The target was a DUF6870 domain-containing protein from Eubacteriales, possibly a single domain of it. Its site combined an exposed strand and adjoining loops with a neighbouring patch of largely hydrophobic side chains, many on helices.

The target sequence was: MKMTNENHIRIDGETLAAELGYDNLLEMRMELSRMSNMRPGELKPEDLTELTEIEVDETLTEEQQVLSLLRQTRNPYYYRYEGMIVTISDNGRKQLEHFLSECLFGE

The starting design, a 73-residue minibinder, was: QSAAERFERDFRQADVGGLGEVYRRKPNGEVEPLFSDGPLPEEELPEDDNLRAMLALLRLIRVAKRAEREAAQ

Predicted complex (target, then binder):
Amino acid sequence: MKMTNENHIRIDGETLAAELGYDNLLEMRMELSRMSNMRPGELKPEDLTELTEIEVDETLTEEQQVLSLLRQTRNPYYYRYEGMIVTISDNGRKQLEHFLSECLFGE
Amino acid sequence: QSAAERFERDFRQADVGGLGEVYRRKPNGEVEPLFSDGPLPEEELPEDDNLRAMLALLRLIRVAKRAEREAAQ
Repeated sequence: MKMTNENHIRIDGETLAAELGYDNLLEMRMELSRMSNMRPGELKPEDLTELTEIEVDETLTEEQQVLSLLRQTRNPYYYRYEGMIVTISDNGRKQLEHFLSECLFGE
Repeated sequence: QSAAERFERDFRQADVGGLGEVYRRKPNGEVEPLFSDGPLPEEELPEDDNLRAMLALLRLIRVAKRAEREAAQ
């Protein structure tokens, strides 16, 4: 054990918001919350990312893998595969939204 | 077997912690549940297990990528 662990990588939410096309952090936060609450019937397939087009780097930390998903997806809660809509359950989406709030917005 | 059928088989065998759901859009535009893995979703959320949903999501992605590669062979 050598170096002190003072470099906690923080997610620069403002930079991420700009990369994803939002005007600011607040706008990204509102959009992520809205997407988390959408019902499957409200989704347009063309607005969803094809699940197999997402690249997963298993060497990343779990937090970094979620950030990679945010960069690769328009809606991080719902995906498309062979005409199907694939997602995690309502409880899982709440957990993911909470995690994203902590990582991106300091909550 | 199609990629979708292979995905369903692999999905049911994957341990996604009961957090995975798959829906189908019918020709009339109506969306219905198709299958899921695990117990009822209204169970209590673990207070300090925010990563479980992310792990389930990552597993779903890996299952889909495997199923599509196998179907393309």

Both the structures and the binding changes were computed, the latter reflecting how a structure prediction model judged each variant's interface, and nothing was measured.

The binder's first strand paired with the target's around Ile85 to Ser89, while its third helix lay across the target's Leu51, Val56, Tyr79 and Tyr81. Each round mutated the best binder so far, the template.

The first round changed glutamate 68 to threonine, and predicted binding was stronger. In the third helix, the glutamate had hydrogen-bonded to the target's Thr52 but sat near the like charge of its Glu82. Threonine gave up Thr52 and hydrogen-bonded to the target's Tyr81, as did the backbone of binder Ala64. Relieved repulsion and the new bonds probably both helped, and this variant became the template.

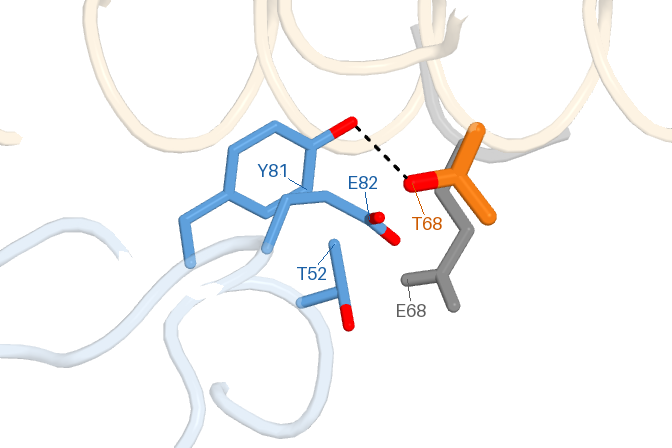
Glutamate 68 to threonine, with the old side chain in gray, the new one in orange and the target's Thr52, Tyr81 and Glu82 in blue. Dashes in these pictures mark polar contacts in a single prediction; the text follows the consensus of the predictions, so the two can differ.

Mutating leucine 19 to asparagine made predicted affinity much lower. This loop residue, just before the first strand, had shared a backbone hydrogen bond with the target's Ser89. Asparagine held no steady contact, the pose shifted, and binder Glu21 lost its backbone bond to the target's Thr87. The end of the strand pairing seemed sensitive to this side chain.

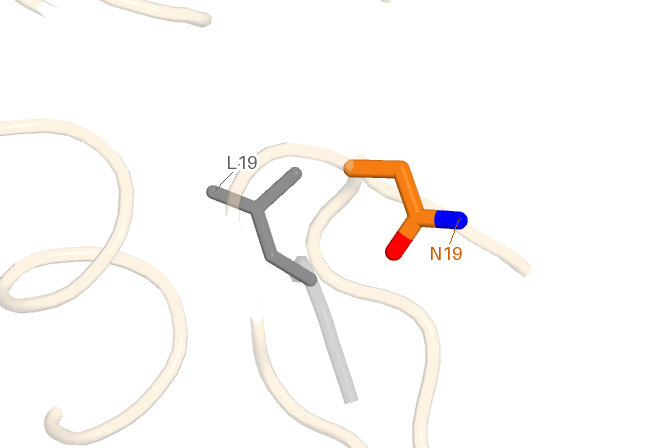
Leucine 19 to asparagine, with the old binder laid onto the new pose and no target residue close enough to draw.

The next round combined alanine 4 to arginine, glutamate 21 to serine, tyrosine 23 to tryptophan and leucine 60 to tyrosine, giving a far poorer predicted binder. Arg4 packed on the target's Met84, Trp23 added its Tyr78 and Ile85, and Tyr60 reached its Leu51. Ser21 kept its backbone bond but no longer packed on the target's Ser89, to which binder Leu19 also lost its bond. The larger side chains may have disturbed the pairing, though no single mutation could be blamed.

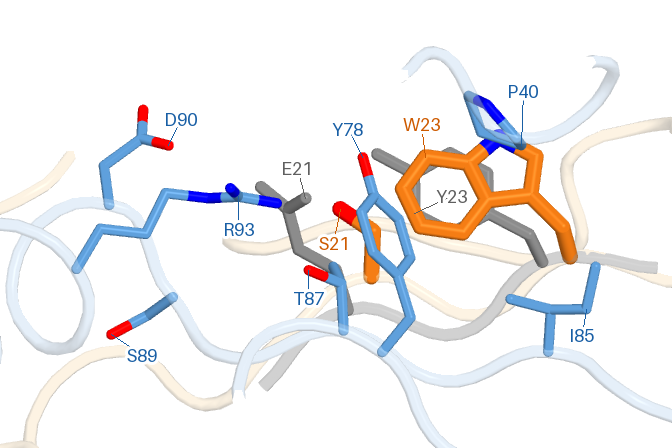
Tyrosine 23 to tryptophan and glutamate 21 to serine, near the target's Pro40, Tyr78, Ile85, Thr87 and Ser89.

With isoleucine 61 to leucine, predicted affinity decreased sharply. From the third helix, the isoleucine had packed against the target's Leu51, Ile54 and Val56, whereas the variant could not be placed with confidence. The two residues are equal in size and differ in branching, so this hydrophobic patch apparently selected for shape.

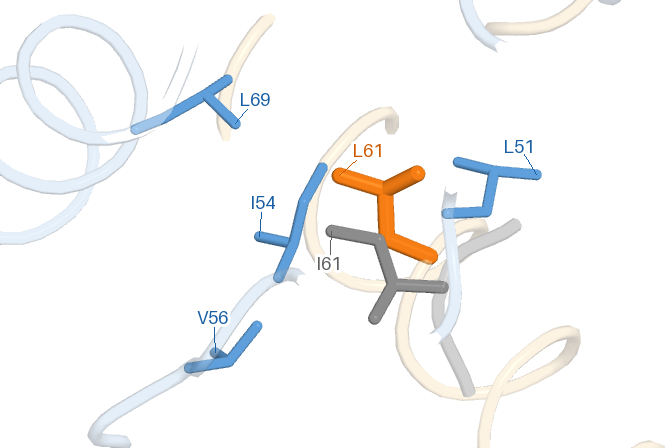
Isoleucine 61 to leucine, among the target's Leu51, Ile54, Val56 and Leu69.

Changing leucine 34 to glutamate left predicted binding about the same. The leucine, on the second strand, had rested on the target's Met84. Glutamate only grazed that methionine, but binder Arg24 now packed on it, perhaps compensating. The template kept its leucine.

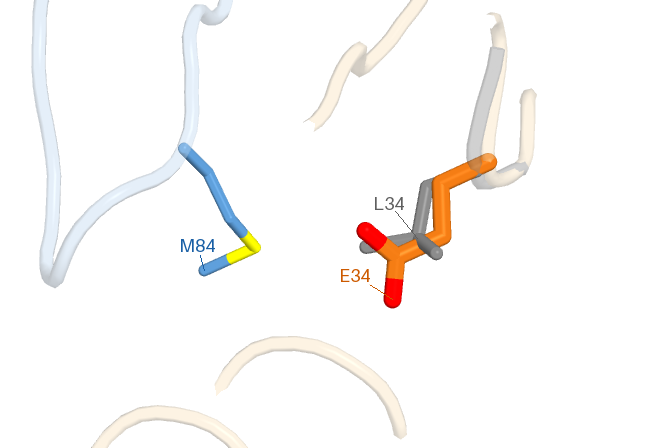
Leucine 34 to glutamate, beside the target's Met84.

Leucine 60 to alanine made little difference to predicted affinity and was not kept. The helix lost this position's contact with the target's Val86, while binder Phe7 picked up the target's Leu51. The leucine's packing therefore looked dispensable.

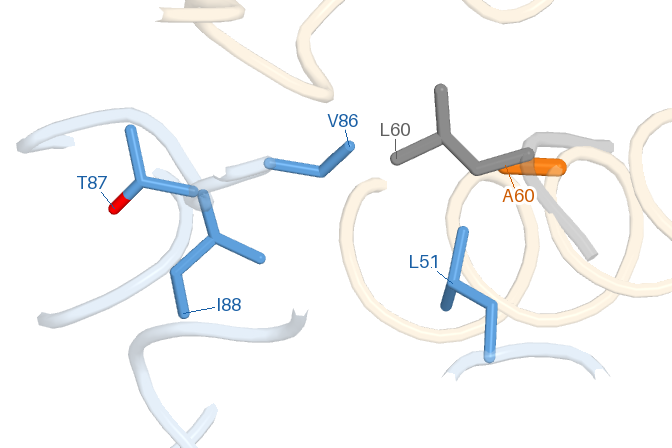
Leucine 60 to alanine, facing the target's Leu51, Val86, Thr87 and Ile88.

A variant carrying glycine 20 to threonine, alanine 53 to asparagine, alanine 56 to isoleucine and arginine 62 to lysine was expected to be a weaker binder. Thr20 only brushed the target strand, and Ile56 found no lasting partner. Residue 53 traded packing on the target's Gly92 for a hydrogen bond and packing with its Gln95, and Lys62 preserved the salt bridge to its Glu58. Binder Met54 came off the target's Gln65, but these modest changes did not identify a cause.

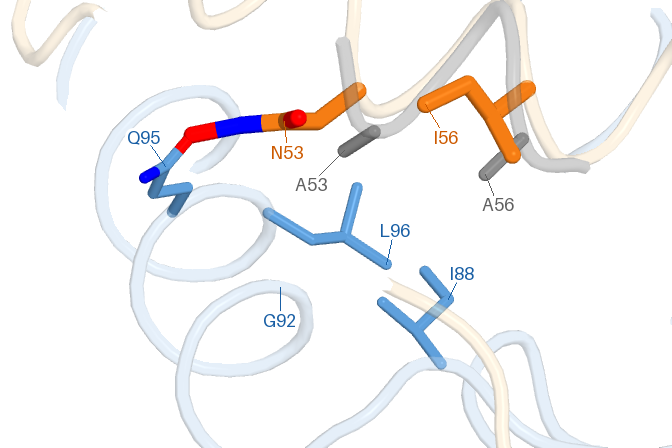
Alanine 53 to asparagine and alanine 56 to isoleucine, near the target's Ile88, Gly92, Gln95 and Leu96.

After aspartate 49 to asparagine, predicted affinity was essentially unchanged, and the template stood. This loop aspartate had scarcely reached the target's Gln95, and asparagine made no steady contact. The charge apparently mattered little so far out on the rim.

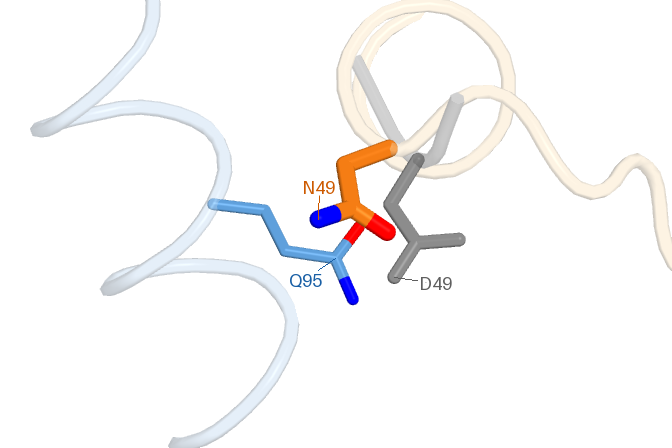
Aspartate 49 to asparagine, near the target's Gln95.

Predicted binding for leucine 57 to glutamate was much weaker. The leucine had projected from the third helix onto the target's Tyr79, and the variant yielded no reliable binding arrangement. The likely problem was burial of a carboxylate, costly to strip of water, in largely hydrophobic surroundings.

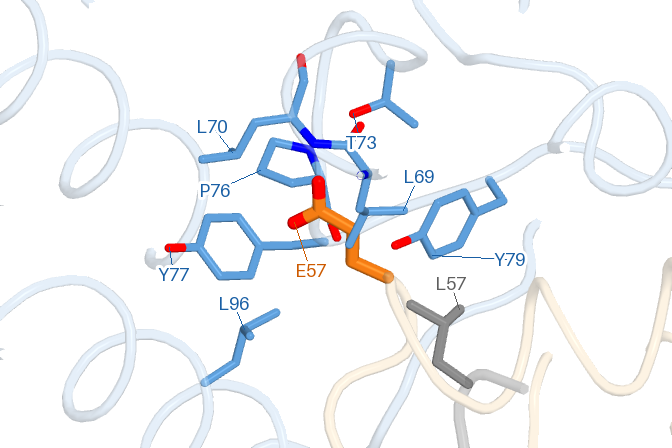
Leucine 57 to glutamate, laid onto the earlier pose among the target's Leu69, Leu70, Tyr79 and Leu96.

Glycine 20 to aspartate also produced a much poorer predicted binder. At the start of the first strand, glycine had made only glancing contact with the target's Thr87 and Ile88. Aspartate packed on the target's Ser89 instead, and binder Glu21 lost its hold on that serine. A short, charged side chain may have suited the nearby isoleucine poorly, and the target's Asp90 could have added repulsion.

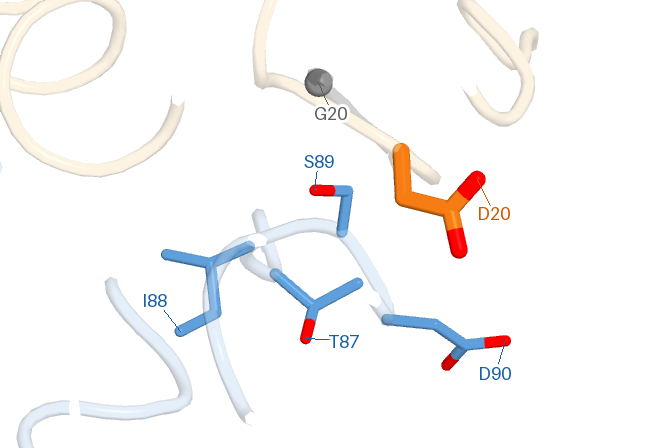
Glycine 20 to aspartate, beside the target's Thr87, Ile88, Ser89 and Asp90.

When the mutation was alanine 67 to methionine, predicted affinity decreased. Both residues, late in the third helix, only skimmed the target's Tyr81. However, binder Ala64 lost its backbone bond to that tyrosine, and binder Lys65 lost a salt bridge to the target's Glu55. The extra length perhaps unsettled this end of the helix without adding useful packing.

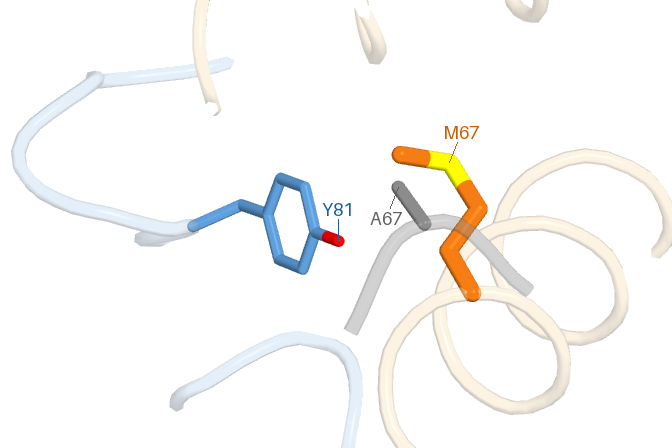
Alanine 67 to methionine, next to the target's Tyr81.

Glutamate 21 to histidine had no clear effect on predicted binding and was left behind. The backbone hydrogen bond to the target's Thr87 survived, while packing moved from its Ser89 to Thr87. This strand position seemed to contribute mainly through its backbone, which histidine supplied equally well.

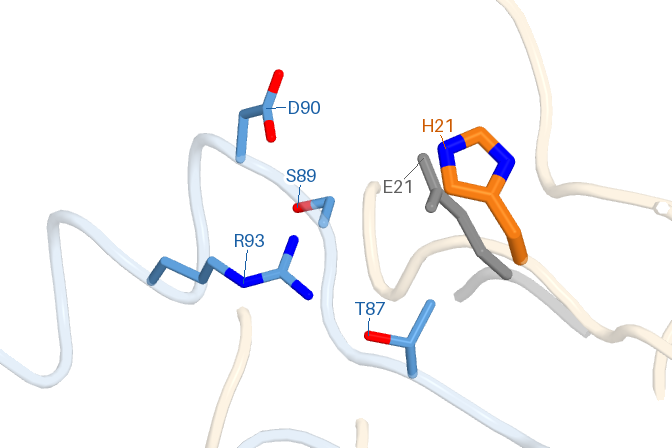
Glutamate 21 to histidine, with the target's Thr87, Ser89, Asp90 and Arg93.

Mutating alanine 64 to arginine lowered predicted affinity. The alanine had tucked against the target's Leu51 and Tyr81, with a backbone hydrogen bond to the latter. Arginine still packed on the tyrosine and bonded to it through its side chain, but lost Leu51 and the backbone bond. A small residue probably let the helix sit closer.

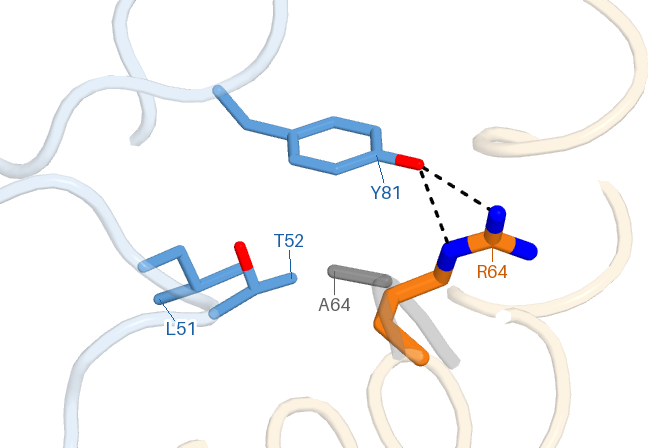
Alanine 64 to arginine, against the target's Leu51, Thr52 and Tyr81.

With leucine 60 to phenylalanine, predicted binding was weaker. The ring packed on the target's Leu51 in place of Val86, and binder Ala3 and Glu21 lost contacts elsewhere. Alanine had given up Val86 harmlessly, so aromatic bulk was the likelier trouble. That fitted the earlier variant containing tyrosine here, although its other mutations clouded the comparison.

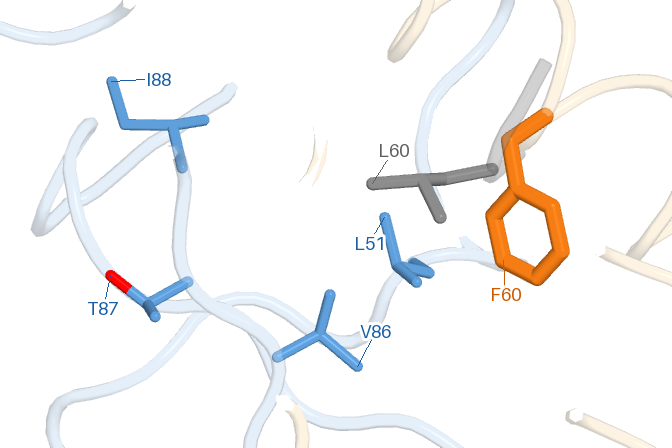
Leucine 60 to phenylalanine, by the target's Leu51, Val86, Thr87 and Ile88.

Leucine 58 to alanine gave a comparable predicted binder, so the template stayed. Even the methyl group still packed on the target's Val56, and binder Leu55 gained contact with the target's Glu62. This helix position appeared much less demanding than its neighbour Leu57.

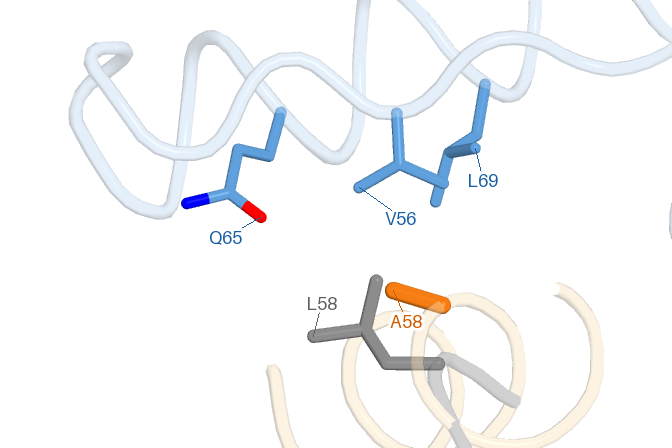
Leucine 58 to alanine, near the target's Val56, Gln65 and Leu69.

For glycine 20 to tyrosine, predicted affinity increased. The ring packed on the target's Thr87 and Ile88, which glycine had hardly reached. Next door, binder Leu19 added a hydrogen bond to the target's Ser89 and packing on its Asn91, although binder Val22 and Tyr23 each shed some packing. A broad ring plausibly covered surface that neither threonine nor aspartate had engaged well. This variant became the template.

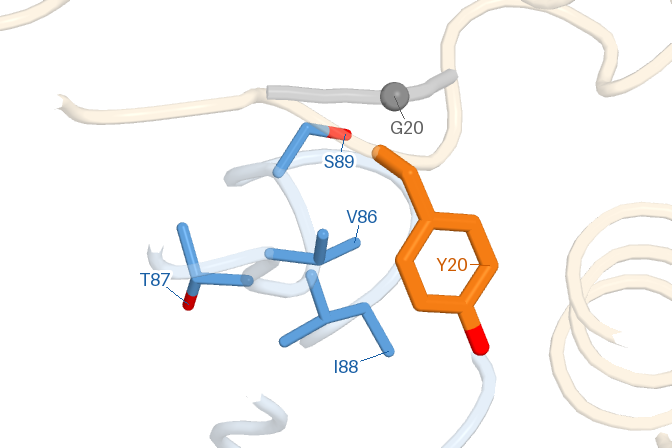
Glycine 20 to tyrosine, over the target's Val86, Thr87, Ile88 and Ser89.

Arginine 25 to isoleucine, aspartate 37 to proline, proline 46 to alanine and aspartate 48 to glycine together made predicted binding much stronger. Arg25 had hydrogen-bonded to the backbone of the target's Leu43. Isoleucine instead packed on its Pro45, Gly83, Met84 and Ile85 and made a backbone bond to Gly83, extending the strand pairing. In a loop, Pro37 gained packing on the target's Ser89. Residue 46 had no steady contact before or after, and Gly48 gave up a backbone bond to the target's His8. Isoleucine's hydrophobicity and preference for strands offered an attractive explanation, but it was never tested alone. All four mutations entered the template.

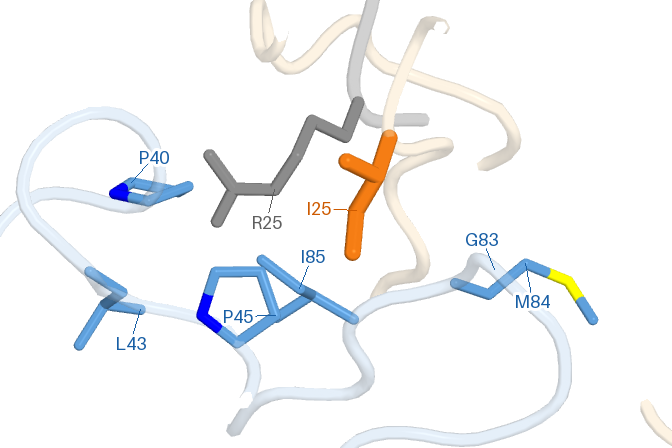
Arginine 25 to isoleucine, among the target's Leu43, Pro45, Gly83, Met84 and Ile85.

Combining leucine 19 to alanine, tyrosine 20 to isoleucine, isoleucine 25 to tryptophan and leucine 40 to proline gave lower predicted affinity. Trp25 kept the earlier contacts and also reached the target's Leu48 and Arg80. At the strand's other end, Ile20 retained the target's Ile88 but lost Thr87, and Ala19 kept only its backbone pairing with Ser89. Ala19 and Pro40 both let go of the target's Asn91, as did binder Gly18 and Gly38. Those losses may have outweighed any gain from tryptophan, though the effects could not be separated.

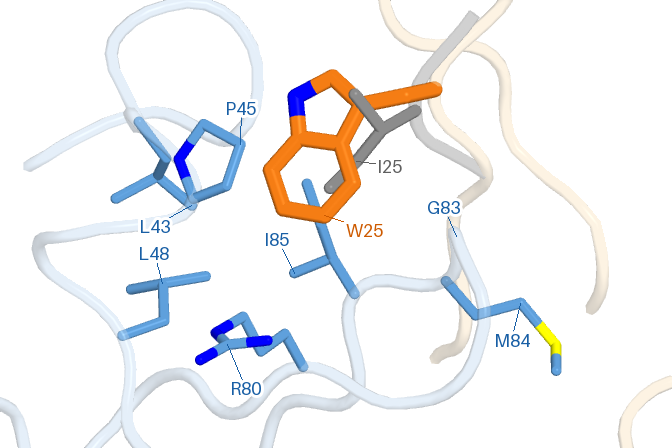
Isoleucine 25 to tryptophan, with the target's Pro45, Leu48, Arg80, Met84 and Ile85.

The best design overall was thus the template carrying Tyr20, Ile25, Pro37, Ala46, Gly48 and Thr68. It had a confidently modelled interface and was expected to be a much stronger binder than the starting design.

Its sequence was: QSAAERFERDFRQADVGGLYEVYRIKPNGEVEPLFSPGPLPEEELAEGDNLRAMLALLRLIRVAKRATREAAQ

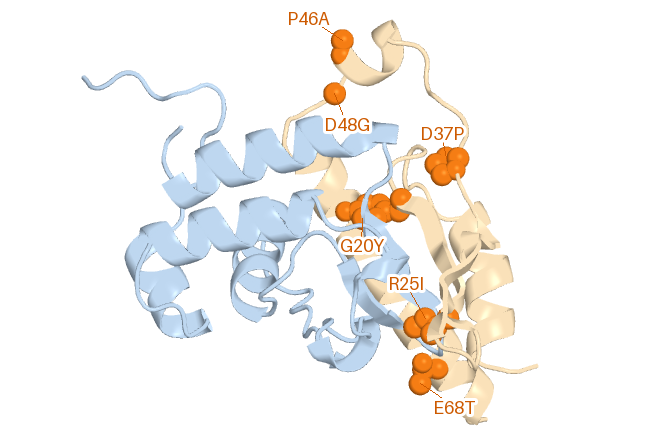
The final complex, with the target in pale blue, the binder in pale orange and side chains that differ from the start as orange spheres.

Taken together, the predictions favored a binder strand paired along the target's Gly83 to Ser89, with leucine at binder position 19 and tyrosine at 20 over the target's Thr87 and Ile88. Isoleucine at 25 and loop contacts to the target's Asn91 accompanied the best result, though neither was isolated. On the third helix, they favored hydrophobic Leu57 against the target's Tyr79, the particular shape of Ile61 near its Ile54, small residues at 64 and 67, and neutral threonine at 68 bonding to its Tyr81.

Binder positions 21, 34, 49 and 58 tolerated the single mutations tried, and 60 tolerated shrinking. The predictions argued against acidic side chains at 20, 57 and 68, asparagine at 19, leucine at 61, an aromatic ring at 60, and long side chains at 64 and 67, where the helix met the target's Tyr81.